Engineer: The target is the molybdopterin synthase sulfur carrier subunit from Arenicella: MIKVRLFAHLRELAGTDTLEIPIGVMRTTGDLLDGLTPYAPSALIEALDDQSAMISVDQRYAGWEAPLHDGAEVGILPPVSGG

The starting nanobody, numbered sequentially rather than by an antibody scheme, is: DVQLVESGGGLVQPGGSLRLSCAASGRTFSIVLTGWFRQAPGKAREFVVAIDKDGSTLDAVSLEGRFTISRDNAKNTVYLQINSLRPEDTAVYYCASWVDDDDSDDGGLYLDDYWGQGTLVTVSS

Predicted structure:
Amino acid sequence: MIKVRLFAHLRELAGTDTLEIPIGVMRTTGDLLDGLTPYAPSALIEALDDQSAMISVDQRYAGWEAPLHDGAEVGILPPVSGG
Amino acid sequence: DVQLVESGGGLVQPGGSLRLSCAASGRTFSIVLTGWFRQAPGKAREFVVAIDKDGSTLDAVSLEGRFTISRDNAKNTVYLQINSLRPEDTAVYYCASWVDDDDSDDGGLYLDDYWGQGTLVTVSS
Repeated sequence: MIKVRLFAHLRELAGTDTLEIPIGVMRTTGDLLDGLTPYAPSALIEALDDQSAMISVDQRYAGWEAPLHDGAEVGILPPVSGG
Repeated sequence: DVQLVESGGGLVQPGGSLRLSCAASGRTFSIVLTGWFRQAPGKAREFVVAIDKDGSTLDAVSLEGRFTISRDNAKNTVYLQINSLRPEDTAVYYCASWVDDDDSDDGGLYLDDYWGQGTLVTVSS
């Protein structure tokens, strides 16, 4: 299971501050959108689609190309503009 | 608009401590998230820690407990306490705030972010 913590307006898009999703075939943070799709509202998925959000794994800044492991805690923060 | 001013950087010895301040002015009631980032020479900007308007925190380097974020809402100031400083903590530290701007017609999917100019922390013996 992956625990996904959402911050700022992302919590409102998700309707919750935390999601728990099975790791399934996910291996990197780049797989998060596919893994979240069955468990999250489409508004959240659309906000994350361009991978501009900042991603942490186990409280470390990771970006969208970082390894995921079973039991990881993923944090999703709003994107940095221009960046 | 929001203006952010960092202060508190300087030269310290390994094992020392610093407290950085991020003072916000302007439309501070619209801030929904404030965070600290750092950038060492030749490296990408690294997320350090953030605190949202509800007081929830996310600490990117908190595994060792050396970085603590706090906020004084009355003063619109966010602090970063750095303890047990190490040479690898040498960087320019930036604060950033994300603002929910009522002028936006994008439905709130993206927030405007504002940055300070940074404060240099150098850890050297």

How does it sit?

Analyst: Every structure and verdict on binding here is computed, not measured. The binder's CDR2 lies along the target's strands, with Leu58 against target Phe7, Gln59 and Leu77, while binder Asp52 and Asp54 form salt bridges to target Arg11. In CDR3, Trp98 meets target Met54 and the tail from Pro78 to Val80, and Asp113 holds target Ser81. This design is our first baseline.

Engineer: What do the binder mutations Ala50Tyr and Asp100Gly do together?

Analyst: They are predicted to destabilize the complex. Ala50 in CDR2 only grazes target Leu77, and Asp100 in CDR3 has no consistent partner. The variant cannot be placed reliably, and this step cannot separate the two mutations.

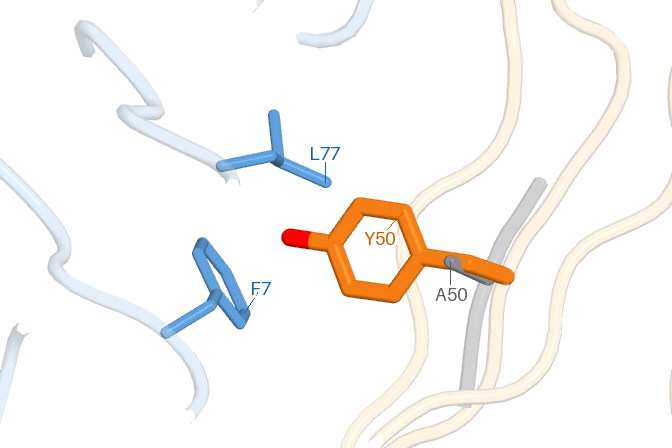
Ala50Tyr near target Phe7 and Leu77, with the old side chain gray, the new one orange and target residues blue. These views use one predicted model apiece and draw its polar contacts as dashes; the text counts only contacts that most of the models share.

Engineer: And Leu58Tyr?

Analyst: The predicted effect is negative. Leucine nestles among target Phe7, Gln59 and Leu77, whereas tyrosine yields no dependable binding mode. Its long, rigid ring may not fit there.

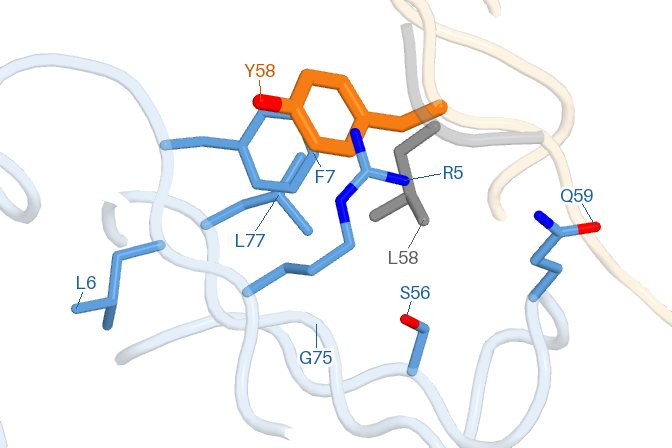
Leu58Tyr laid onto the earlier pose, near target Phe7, Gln59 and Leu77.

Engineer: What about Leu111Gly in CDR3?

Analyst: The prediction is essentially unchanged, so the baseline stays. Leucine touches target His9 and Pro78, while glycine just brushes His9. New contacts from binder Leu33 and Tyr110 may compensate.

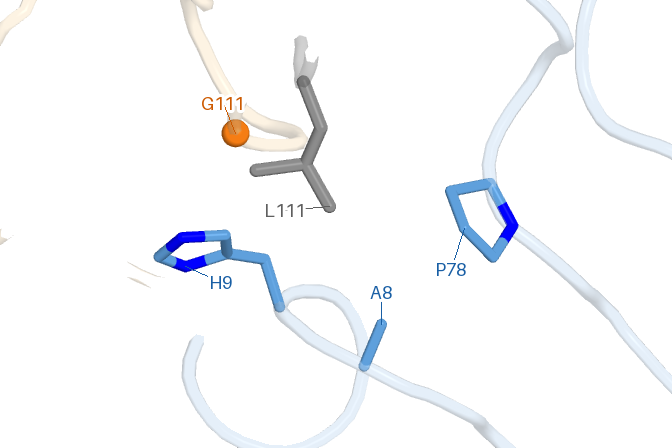
Leu111Gly beside target Ala8, His9 and Pro78.

Engineer: How does Asp113Val fare?

Analyst: It is predicted to destabilize the complex. Aspartate rests against target Val80 and Ser81 and hydrogen-bonds to Ser81, including its backbone. Valine's side chain cannot make those bonds, which may be why no reliable pose emerges.

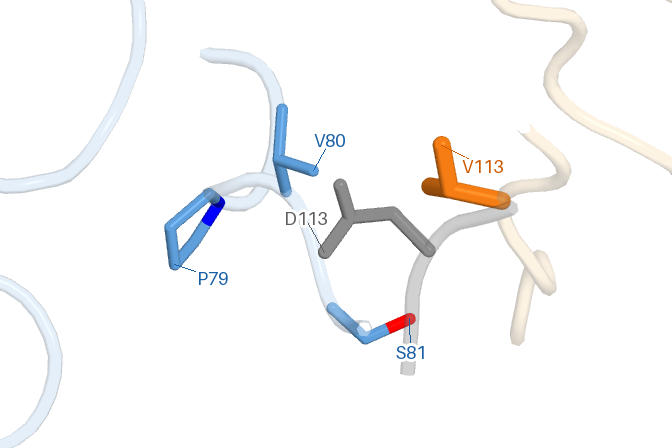
Asp113Val beside target Pro79, Val80 and Ser81.

Engineer: And Ala50Tyr alone?

Analyst: Its predicted effect is negative. The light touch on target Leu77 gives way to an uncertain placement of the binder, suggesting too little room for a ring.

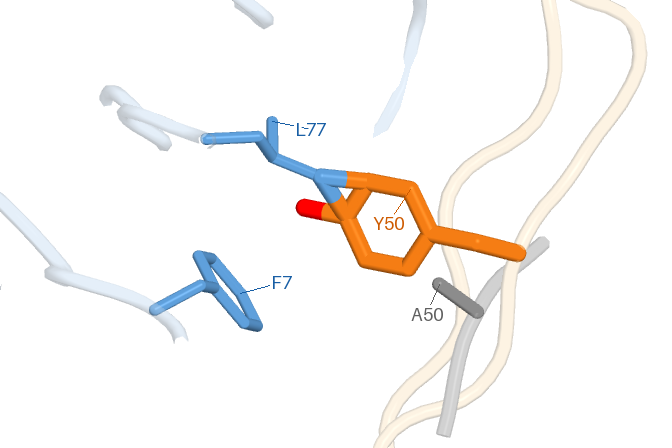
Ala50Tyr near target Phe7 and Leu77.

Engineer: What comes of Asp100Ala with Asp113Lys?

Analyst: The pair is predicted to destabilize the complex, with no trustworthy pose. Asp100 has no stable contact to lose, so I suspect the loss of aspartate's bonds to target Ser81, but neither mutation is isolated.

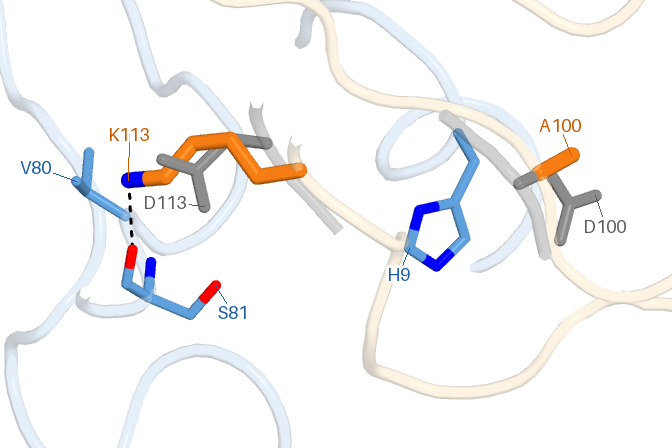
Asp113Lys and Asp100Ala with target His9, Val80 and Ser81.

Engineer: What about Ser56Trp with Leu111Thr?

Analyst: The predicted effect is strongly positive, and both enter the baseline. In CDR2, serine hardly reaches the target, whereas tryptophan spreads over target Arg5, Phe7, Gln59 and Leu77. Thr111 keeps target His9 but gives up Pro78. The binder shifts, its Thr57 backbone bonding to target Gln59 and its Leu58 reaching target Arg60. A broad ring plausibly suits this strand surface, though the credit belongs to the pair.

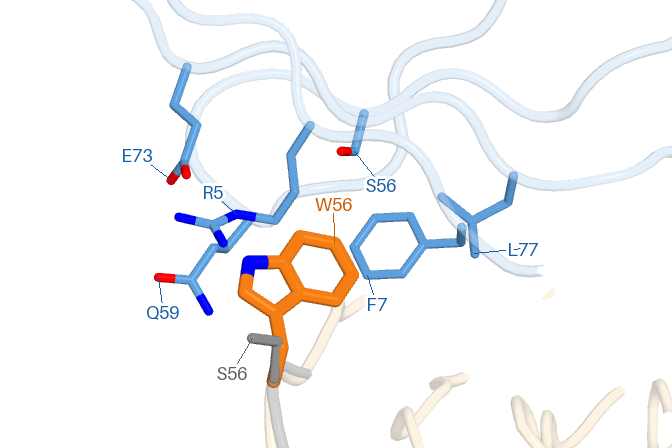
Ser56Trp, with the old binder laid onto the new pose, near target Arg5, Phe7, Gln59 and Leu77.

Engineer: And Val32Asn in CDR1?

Analyst: This mutation is predicted to destabilize the complex. Valine's packing against target Ala8 becomes a hydrogen bond to its backbone, and binder Asp54 loses its salt bridge to target Arg11. The new bond may not repay the lost packing.

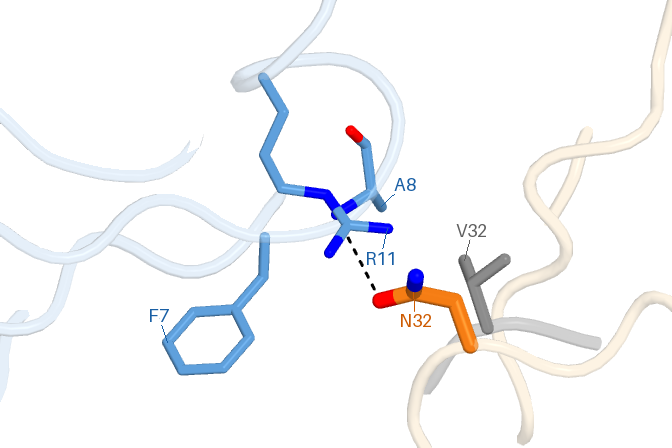
Val32Asn beside target Phe7, Ala8 and Arg11.

Engineer: How do Leu58Ile and Asp112Asn compare?

Analyst: Their predicted effect is neutral, so neither is kept. Isoleucine retains target Ser56, Arg60 and Leu77 and trades Gln59 for Tyr61, suggesting that a similar aliphatic group fits. In CDR3, Asp112 skims target Gly83, and asparagine finds no lasting partner.

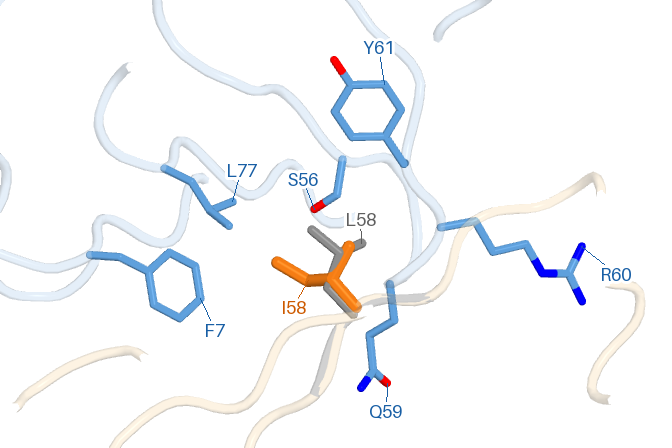
Leu58Ile among target Ser56, Gln59, Arg60, Tyr61 and Leu77.

Engineer: What does Asp113Thr do?

Analyst: It is predicted to stabilize the complex and joins the baseline. Threonine keeps the contact with target Ser81 and the bond to its backbone, and adds packing against Val80. A hydroxyl paired with a methyl seems to serve both needs. Binder Trp98 also gains target Leu77 and moves its hydrogen bond from the Pro79 backbone to Pro78. The bridge from binder Asp54 to target Arg11 goes, so it appears dispensable.

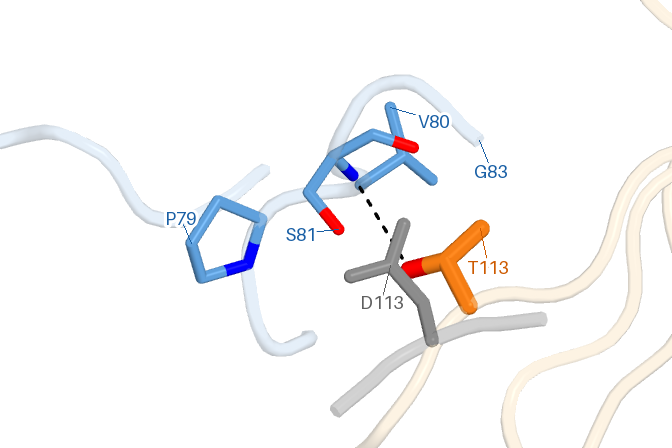
Asp113Thr beside target Val80, Ser81 and Gly83.

Engineer: And Leu109Lys in CDR3?

Analyst: No real change is predicted, and the baseline stands. Leucine touches target Leu13 and bonds through its backbone to His9; lysine instead lies against target Glu12, without a salt bridge. The position seems tolerant.

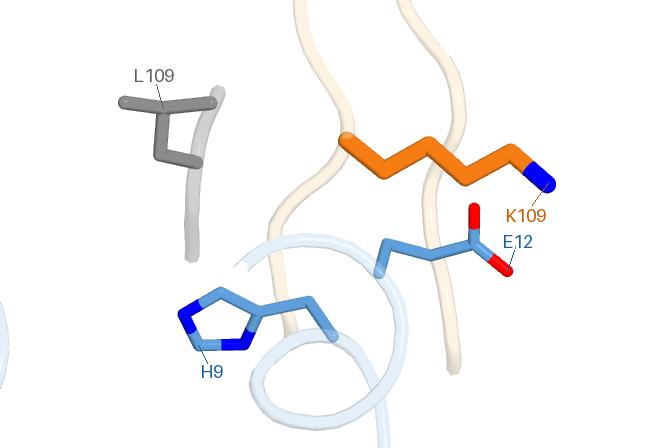
Leu109Lys, with the old binder laid onto the new pose, near target His9 and Glu12.

Engineer: What about Thr113Ile?

Analyst: The predicted effect is strongly negative. Isoleucine still touches target Val80 but loses Ser81, and binder Trp115 also loses its bond to the Ser81 backbone. As with valine, the likely problem is the absence of a hydrogen-bonding side chain.

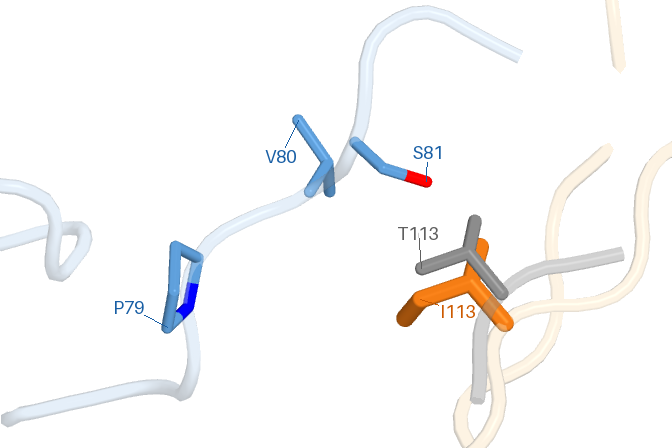
Thr113Ile beside target Pro79, Val80 and Ser81.

Engineer: How does Asp59Tyr in CDR2 fare?

Analyst: Predicted stability is about the same, so it is not adopted. Both residues pair backbone to backbone with target Gln59 and Tyr61, which probably makes the side chain secondary.

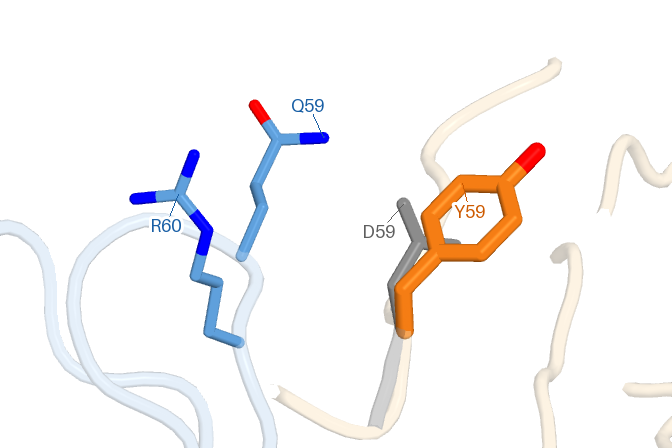
Asp59Tyr near target Gln59 and Arg60.

Engineer: And Leu58Tyr on the current baseline?

Analyst: It is predicted to destabilize the complex severely. Leucine now sits among target Ser56, Gln59, Arg60, Tyr61 and Leu77, and tyrosine again leaves the pose unresolved. The site appears too confined for it.

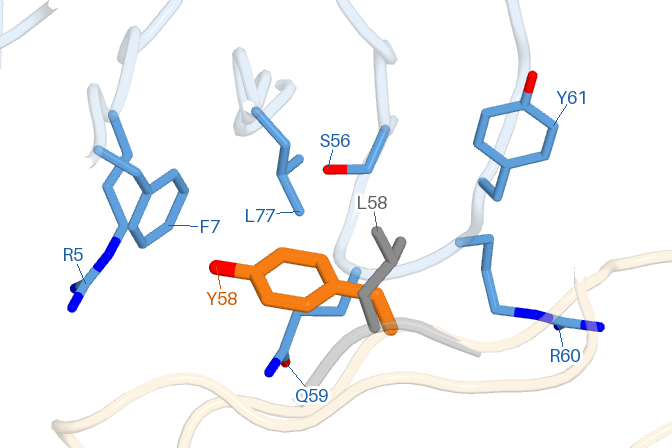
Leu58Tyr among target Ser56, Gln59, Arg60, Tyr61 and Leu77.

Engineer: What happens with Leu33Val and Asp100His?

Analyst: A large negative effect is predicted. In CDR1, valine keeps leucine's partners, target Phe7 and Leu77, while position 100 moves from grazing target Ala8 and His9 to grazing Glu12. Binder Trp56 loses target Leu77, and Leu58 loses target Gln59 and Arg60. That loosening may outweigh new salt bridges to target Arg11, but I cannot blame either mutation alone.

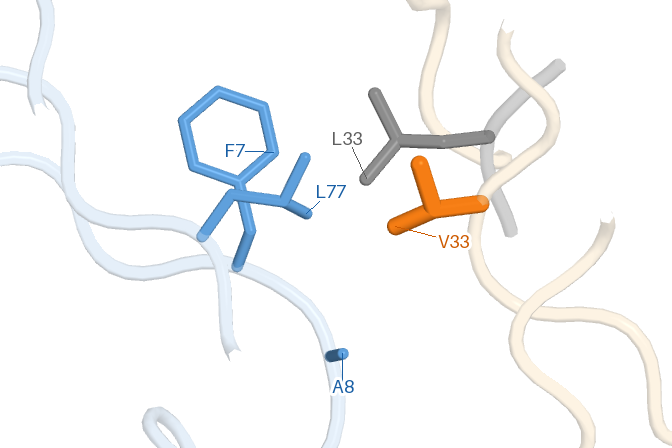
Leu33Val beside target Phe7, Ala8 and Leu77.

Engineer: And Trp56Glu?

Analyst: It is predicted to destabilize the complex greatly. Glutamate forms a salt bridge with target Arg5 but abandons Phe7, Gln59 and Leu77, and binder Thr57 and Leu58 lose contacts too. Broad packing seems worth more here than a matching charge.

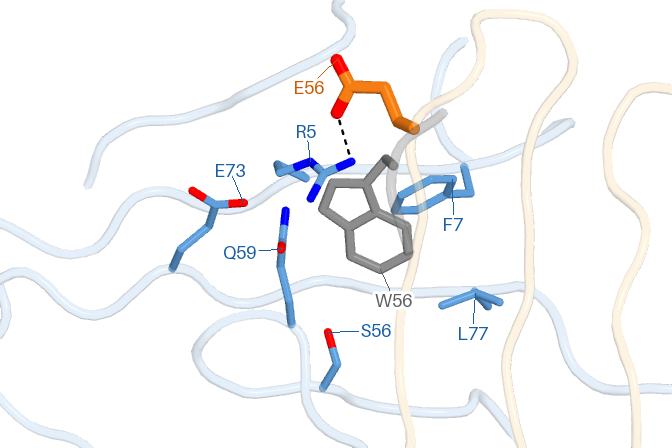
Trp56Glu near target Arg5, Phe7, Gln59 and Leu77.

Engineer: What about Tyr110Phe in CDR3?

Analyst: The predicted effect is negligible, leaving the baseline as it is. Either ring only brushes target His9, so the hydroxyl appears to contribute little.

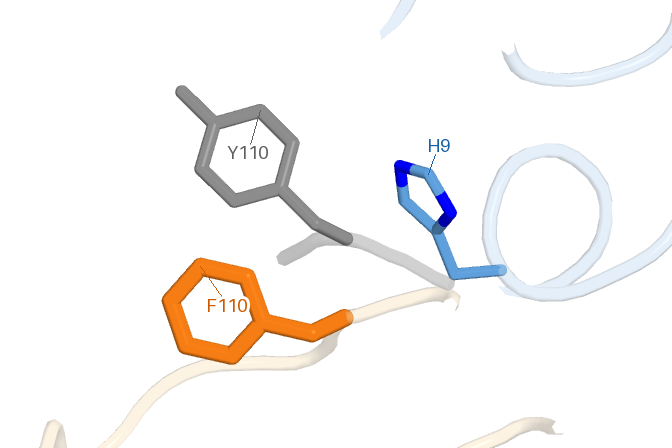
Tyr110Phe near target His9.

Engineer: And Val32Gln?

Analyst: The predicted effect is positive, and it is kept. Unlike asparagine, glutamine preserves the packing against target Ala8, perhaps through its extra methylene. Elsewhere, binder Asp52 bridges to target Arg11, while binder Arg45 and Asp100 bond to the backbones of target Gly82 and His9. The local contact alone does not explain the gain.

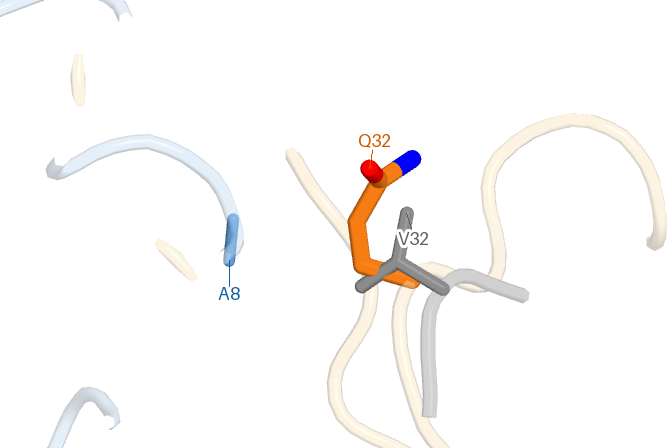
Val32Gln beside target Ala8.

Engineer: Which design comes out best overall?

Analyst: The one carrying Val32Gln, Ser56Trp, Leu111Thr and Asp113Thr. Its modelled interface is confident, and it is predicted to be far more stable in complex than the start: DVQLVESGGGLVQPGGSLRLSCAASGRTFSIQLTGWFRQAPGKAREFVVAIDKDGWTLDAVSLEGRFTISRDNAKNTVYLQINSLRPEDTAVYYCASWVDDDDSDDGGLYTDTYWGQGTLVTVSS

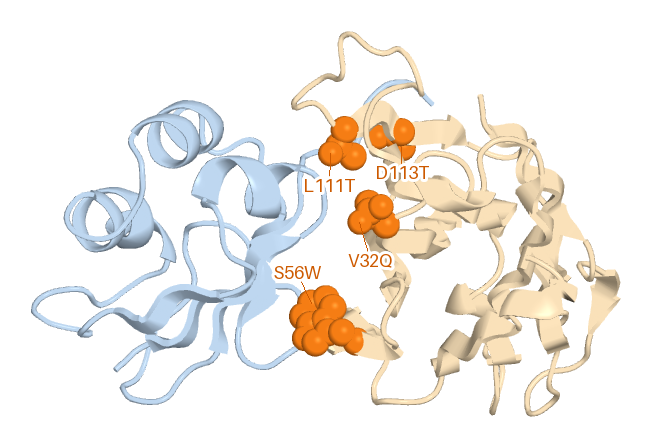
The final complex, target pale blue and binder pale orange, with side chains that differ from the start as orange spheres.

Engineer: So what does this target want from a binder?

Analyst: The predictions favor broad coverage of its strand surface around Phe7, Gln59 and Leu77, with tryptophan at binder position 56, leucine or possibly isoleucine at 58, and backbone pairing at 59. Along the target's tail, they favor a small hydrogen-bonding residue at binder position 113, best of all threonine. Binder Trp98 and Trp115 also line that tail, though neither is varied. At binder position 32, they favor a side chain that stays against target Ala8, with glutamine ahead of valine, while positions 109 to 111 look more forgiving.

They argue against tyrosine at binder positions 50 and 58, asparagine at 32, purely hydrophobic side chains at 113, and trading the ring at 56 for a salt bridge.